The target was a bacterial L-fucose mutarotase.

Target sequence: MLKNIPKNISPALLKILCEMGHGDEIVIGDGNFPGASLNNNVIRYDSSDICDILDSILYLFPLDEYVDSPVALMATGSEYIGSPDIWKSYEGILKKHKFSGKISKIDRFDFYNRAKQAFGIIATGEGKIYANIILKKGVVK

Starting minibinder sequence: QPPRTPEERLAAAVVPLMLREGPAGLARASPRNRREYLRLLRRHGGPRGRRLAREIAAAVARQ

The two are predicted to dock like this:
Amino acid sequence: MLKNIPKNISPALLKILCEMGHGDEIVIGDGNFPGASLNNNVIRYDSSDICDILDSILYLFPLDEYVDSPVALMATGSEYIGSPDIWKSYEGILKKHKFSGKISKIDRFDFYNRAKQAFGIIATGEGKIYANIILKKGVVK
Amino acid sequence: QPPRTPEERLAAAVVPLMLREGPAGLARASPRNRREYLRLLRRHGGPRGRRLAREIAAAVARQ
Repeated sequence: MLKNIPKNISPALLKILCEMGHGDEIVIGDGNFPGASLNNNVIRYDSSDICDILDSILYLFPLDEYVDSPVALMATGSEYIGSPDIWKSYEGILKKHKFSGKISKIDRFDFYNRAKQAFGIIATGEGKIYANIILKKGVVK
Repeated sequence: QPPRTPEERLAAAVVPLMLREGPAGLARASPRNRREYLRLLRRHGGPRGRRLAREIAAAVARQ
């Protein structure tokens, strides 16, 4: 059941979040993510703060408990040293929302294939690289 | 009956949720989102939607 719709959730995004079924996936893309090329169901988020919209979505979006990794990130290439800073922010947000499962890192090709099959893509203006994230919806309790 | 437009489908999905949320919650929406919620309520929410739109406006005025 929905309660206290976060202020940054538009009607279009709210519709998508409510219409998604168990096991459906949504992608939140950074400013470089080619969402419109991959999927015909793209919702724009008019902000550069991808962490803000992720946090808000997780109030309305249960993560799937029947898979090990309902959360996926796009793996870095061998040239990237360490982990992107924003991944630590995502870990903190997910922990805030009581997530204790695995966050998978999948290569760019697999990420794009999942985005093509996703229920929708949220396009943001996030300037940090490697900020793309896939969420798999669980059962609404 | 003519097929629903995209806006009508949007309203059918979200107006019931807005009625459940109530005016205080929707008044806290960002100005852009609040304008969109109000537009949907006024155009597609019938008497209950129009009442909720007035209540949201009143709640905003008290902020």

Every structure and binding outcome described here was predicted by computation, and none was measured.

## Design 1: N33D

The binder's N33, in helix 2, hydrogen-bonded to the backbone of target K7 and rested against S10. Carrying N33D, the binder was predicted to bind far worse than the starting design, which remained the current lead. No reliable pose emerged. Aspartate keeps the shape of asparagine but cannot donate a hydrogen bond, and its charge may be unwelcome beside backbone carbonyls.

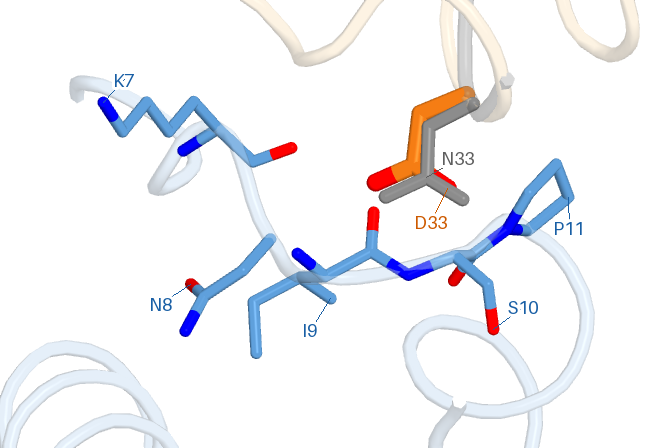
N33D overlaid on the earlier pose near target K7 to P11, with the old side chain gray, the new one orange and target residues blue. Dashes in these pictures mark polar contacts in a single prediction; the text counts only contacts that most of the models share.

## Design 2: E21T

In helix 1, E21 lay against target N4 and I5 and hydrogen-bonded to their backbone. There was reason to expect that E21T would make binding much weaker. The binder could not be placed with certainty, and threonine was probably too short to replace either the bonds or the packing.

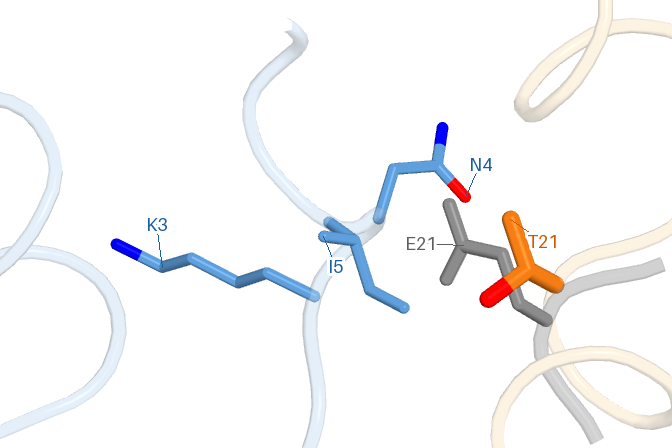
E21T beside target K3, N4 and I5.

## Design 3: R32D

R32, in helix 2, formed a salt bridge with target D46. When R32D was modeled, the complex was greatly destabilized. No dependable structure resulted, but the charge reversal presumably turned an attraction into a repulsion.

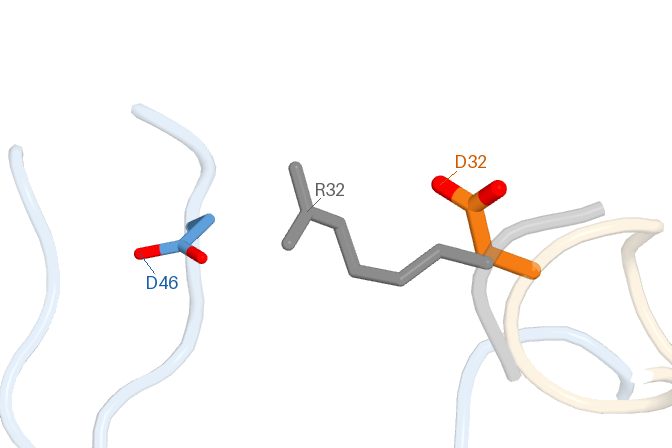
R32D with target D46.

## Design 4: L10F, E21K and L40Y

Binder residues L10 and L40 met target P11 from different helices, with L10 also reaching K15, while E21 held the target's N4 and I5. With L10F, E21K and L40Y, the binder was expected to bind far worse than the current lead. Its position was unresolved. The aromatic rings may have crowded P11, or lysine may have suited the target loop poorly, but these effects could not be separated.

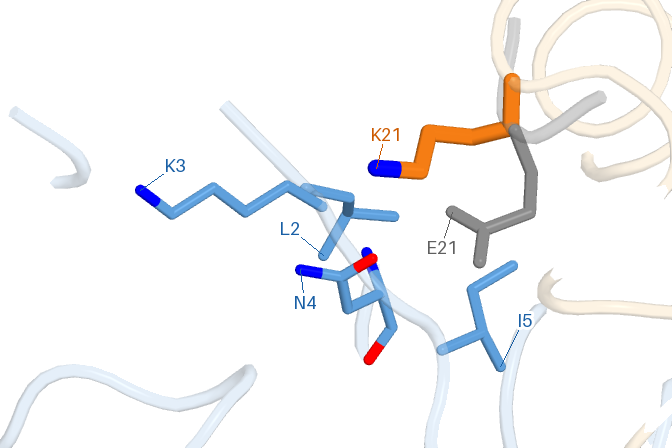
E21K overlaid on the earlier pose near target L2 to I5.

## Design 5: A29T

A29, in the loop between the binder's helices, only grazed target K7. The prediction suggested that A29T would weaken binding. Threonine made fuller contact with K7, so the contacts did not explain the loss.

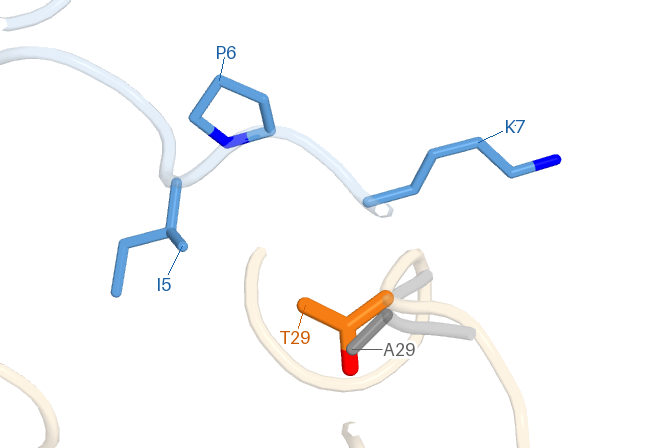
A29T beside target I5, P6 and K7.

## Design 6: R9Q, A13L and E21D

Along helix 1, R9 brushed target K15, A13 sat against it, and E21 bonded to the target's N-terminal loop. When R9Q, A13L and E21D were modeled together, the complex was severely destabilized and had no clear geometry. Aspartate may have fallen short of the loop, or leucine may have lacked room beside K15, although no mutation could be singled out.

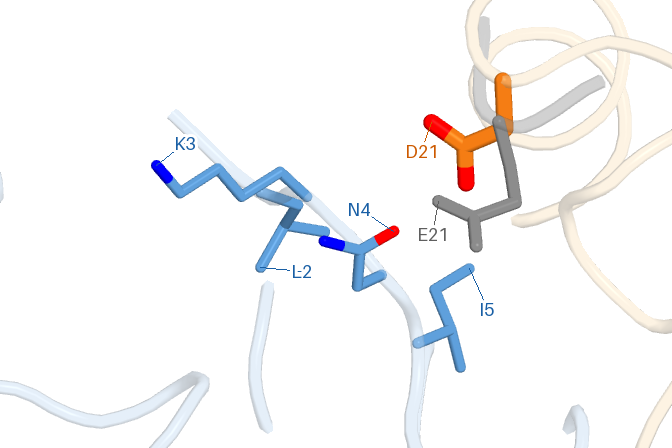
E21D overlaid on the earlier pose near target L2 to I5.

## Design 7: E21L

E21L put a nonpolar side chain in place of the glutamate bonded to target N4 and I5. Carrying it, the binder was predicted to bind better, and this design became the current lead.

Leucine packed against target L2 and I5. In the binder's loop, G25 gained a backbone-to-backbone hydrogen bond with I5, and R28 touched and hydrogen-bonded to N4. Meanwhile, V14 lost contact with target P11, and L17 with target C18. Leucine probably offered the hydrophobic reach that threonine lacked without the cost of desolvating a charge, letting the binder's loop settle against the target.

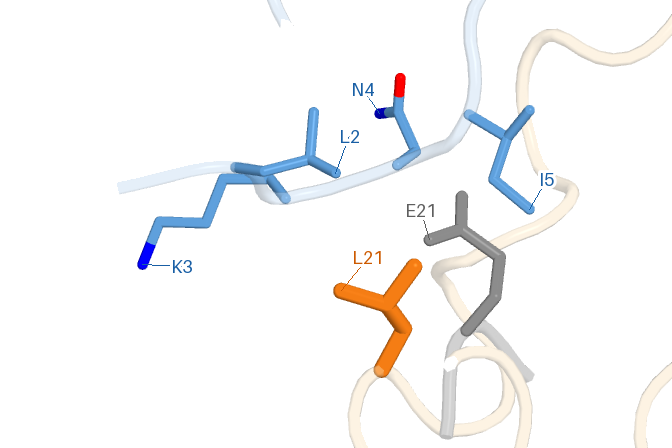
E21L beside target L2 to I5.

## Design 8: A27S, N33E and L40S

In the current lead, loop residue A27 skimmed target N4, N33 bonded to the K7 backbone, and L40 leaned on P11. There was reason to expect much weaker binding with A27S, N33E and L40S. No trustworthy pose was found. An acid at position 33 echoed N33D, though lost packing at position 40 could also have contributed.

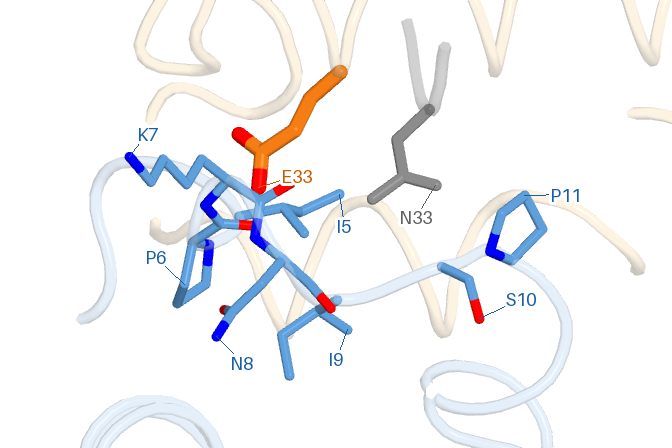
N33E overlaid on the earlier pose near target I5 to P11.

## Design 9: A13K, L21D and E36I

The binder's A13 contacted target K15, L21 covered L2 and I5, and E36 met P11 from helix 2. When A13K, L21D and E36I were modeled, the complex was strongly destabilized, leaving the contacts uncertain. Plausible causes included a positive charge facing K15 and a short acid replacing the leucine packing, but neither was tested alone.

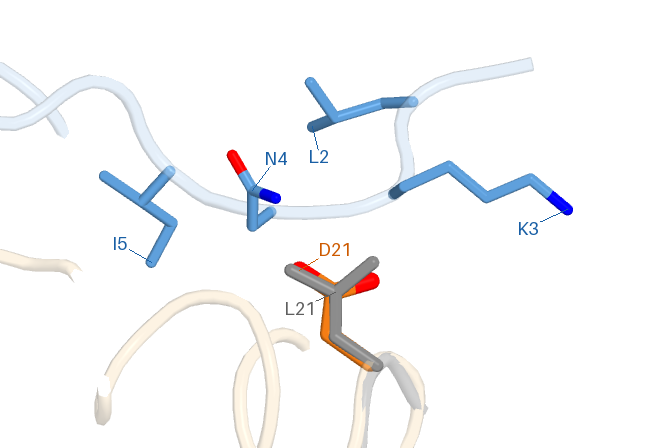
L21D overlaid on the earlier pose near target L2 to I5.

## Design 10: L10V, A24H and N33Q

L10 lay against target P11 and K15, loop residue A24 lightly touched K3 and N4, and N33 engaged K7 and S10. Carrying L10V, A24H and N33Q, the binder was predicted to bind better than the current lead and replaced it, retaining E21L.

V10 kept the leucine's contacts and added target A12, whereas H24 stayed peripheral. Q33 hydrogen-bonded to the backbone of target P6, N8 and I9 and rested on K7. Binder V14 regained P11 and L21 gained N4, although S30 lost its backbone bond to K7. The compact valine may have seated helix 1 more closely, and the longer amide may have reached further along the target loop, but the gain belonged to the mutations jointly.

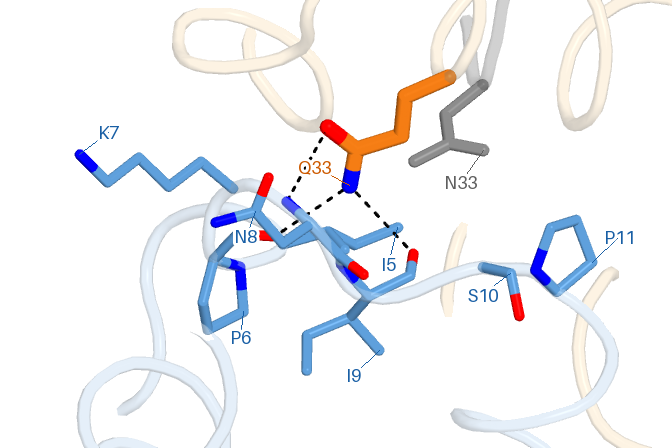
N33Q beside target I5 to P11.

## Design 11: R9I

R9, early in helix 1, made only glancing contact with target K15. There was reason to expect that R9I would make binding far weaker. Isoleucine nevertheless packed against K15, L21 regained target L2, the H24 backbone bonded to N4, and R28 shifted its packing from N4 to P6. These contacts did not account for so large a loss.

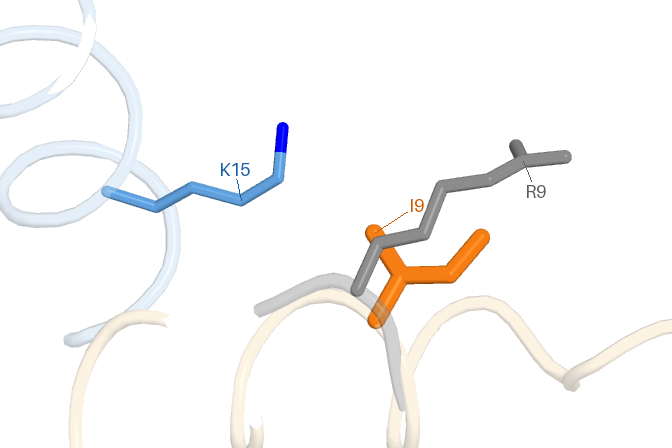
R9I with target K15.

## Design 12: Q33V

Q33V removed the amide bonded to the backbone of target P6, N8 and I9. When it was modeled, the stability of the complex was essentially unaffected, and the current lead was kept. Valine simply lay against N8. The glutamine's hydrogen bonds therefore seemed dispensable here, suggesting that N33D had suffered more from its charge than from losing a donor.

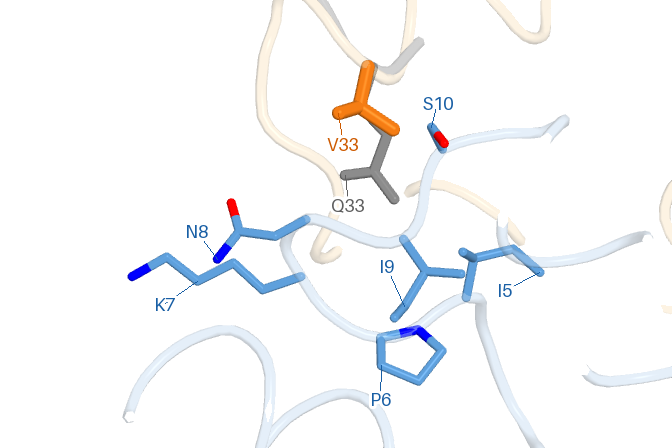
Q33V beside target I5 to S10.

## Design 13: A27V

A27, in the binder's loop, scarcely reached target N4. Carrying A27V, the binder was predicted to bind much like the current lead, and the mutation was not retained. Valine packed against N4 and R28 gained contact with target P6, but this extra surface apparently added little.

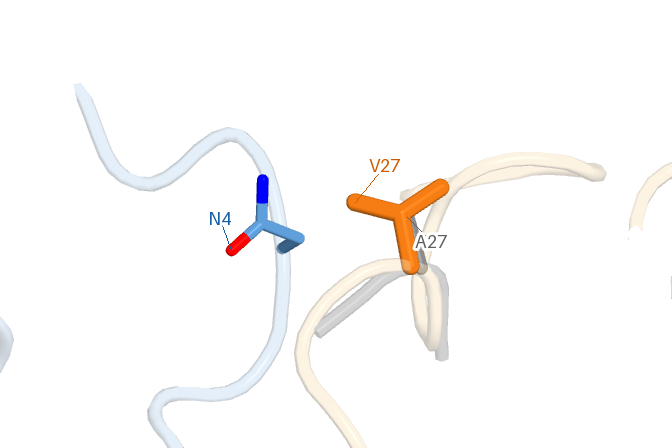
A27V with target N4.

## Design 14: L17F, R32P and Y37K

L17, in helix 1, touched target L14, and R32 paired with D46. Y37, in helix 2, nestled among target I5, I9, S10, P11 and L14 and hydrogen-bonded to the backbone of I9 and S10. Together, L17F, R32P and Y37K were expected to weaken binding greatly. No convincing pose remained. Losing the tyrosine or the salt bridge could have been responsible, as could a proline-distorted helix or crowding by phenylalanine.

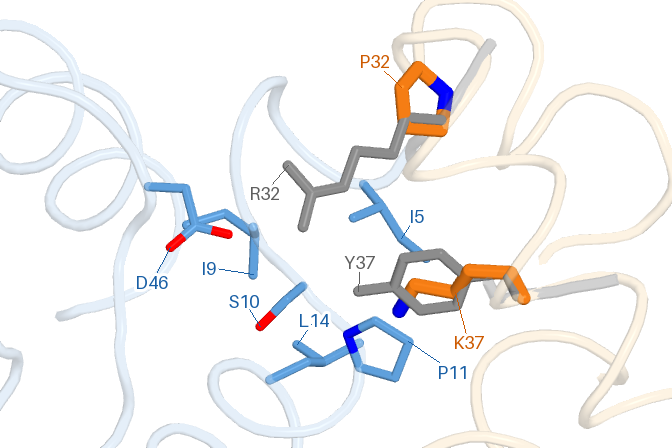
Y37K and R32P overlaid on the earlier pose near target I5, I9, S10, P11, L14 and D46.

## Design 15: E36W

E36 flanked target P11 from helix 2. When E36W was modeled, the complex was heavily destabilized. The new contacts could not be established, but the bulky indole may not have fitted around a proline already enclosed by binder side chains.

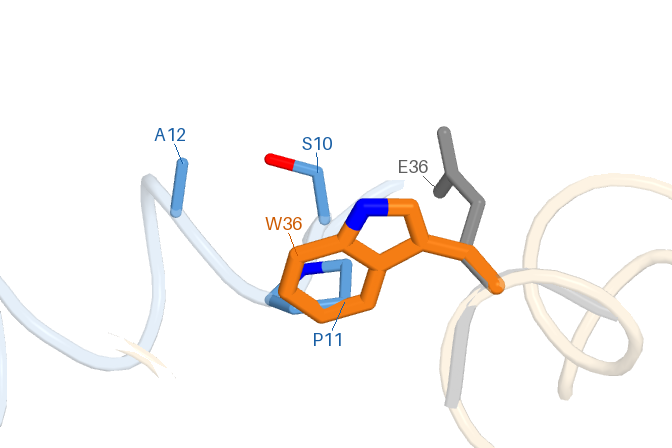
E36W overlaid on the earlier pose near target S10, P11 and A12.

## Design 16: R9E, L17G and Q33E

R9 bordered target K15, L17 contacted L14, and Q33 bonded to the target loop's backbone. Carrying R9E, L17G and Q33E, the binder was predicted to bind far worse than the current lead, with no well-defined placement. Glycine removed a hydrophobic side chain and may have loosened helix 1, while position 33 again held an acid. The share of each mutation was unknown.

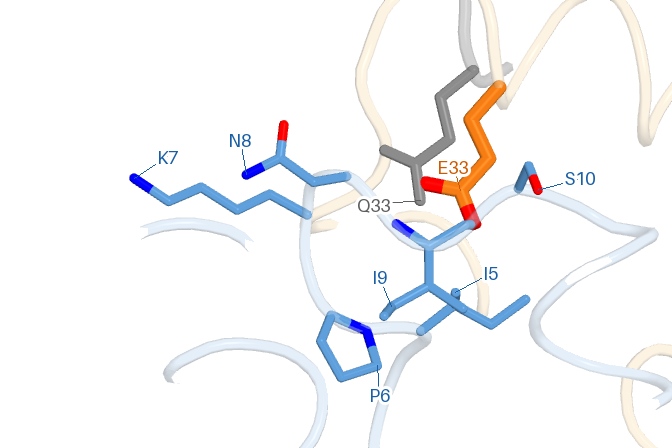
Q33E overlaid on the earlier pose near target I5 to S10.

## The final design and the target's preferences

Design 10 was the best overall. It carried L10V, E21L, A24H and N33Q and was predicted to bind far better than the starting design, through a confidently modeled interface.

Final sequence: QPPRTPEERVAAAVVPLMLRLGPHGLARASPRQRREYLRLLRRHGGPRGRRLAREIAAAVARQ

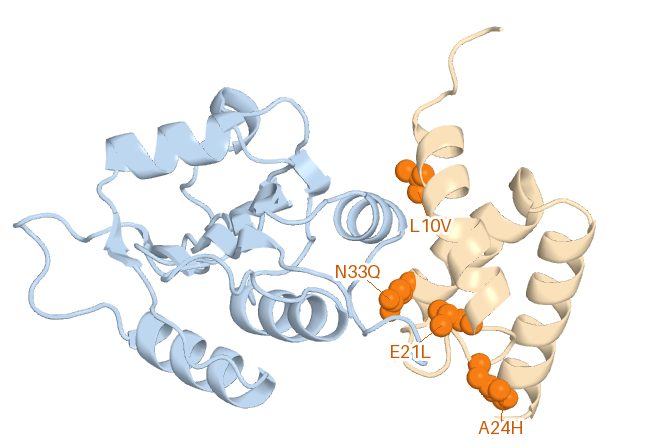
The final complex, with the target pale blue, the binder pale orange and the side chains that differ from the start as orange spheres.

The predictions favored a binder that gripped both the target's P11 to K15 helical segment and the loop before it. Small or aliphatic side chains at binder positions 10, 13, 14, 17 and 40 covered the helix, assisted by E36, while Y37 spanned helix and loop. Most of these were never varied alone. Along the target loop, leucine at 21 was the only mutation to improve predicted binding by itself, and it was accompanied by contacts from G25 and R28. Position 32 favored a positive charge opposite target D46, and position 33 a neutral residue, whether an amide or valine.

The predictions disfavored acids at 32 and 33, short polar residues at 21 and tryptophan at 36. They also disfavored R9I and A29T, even though both added contact at the edge of the interface.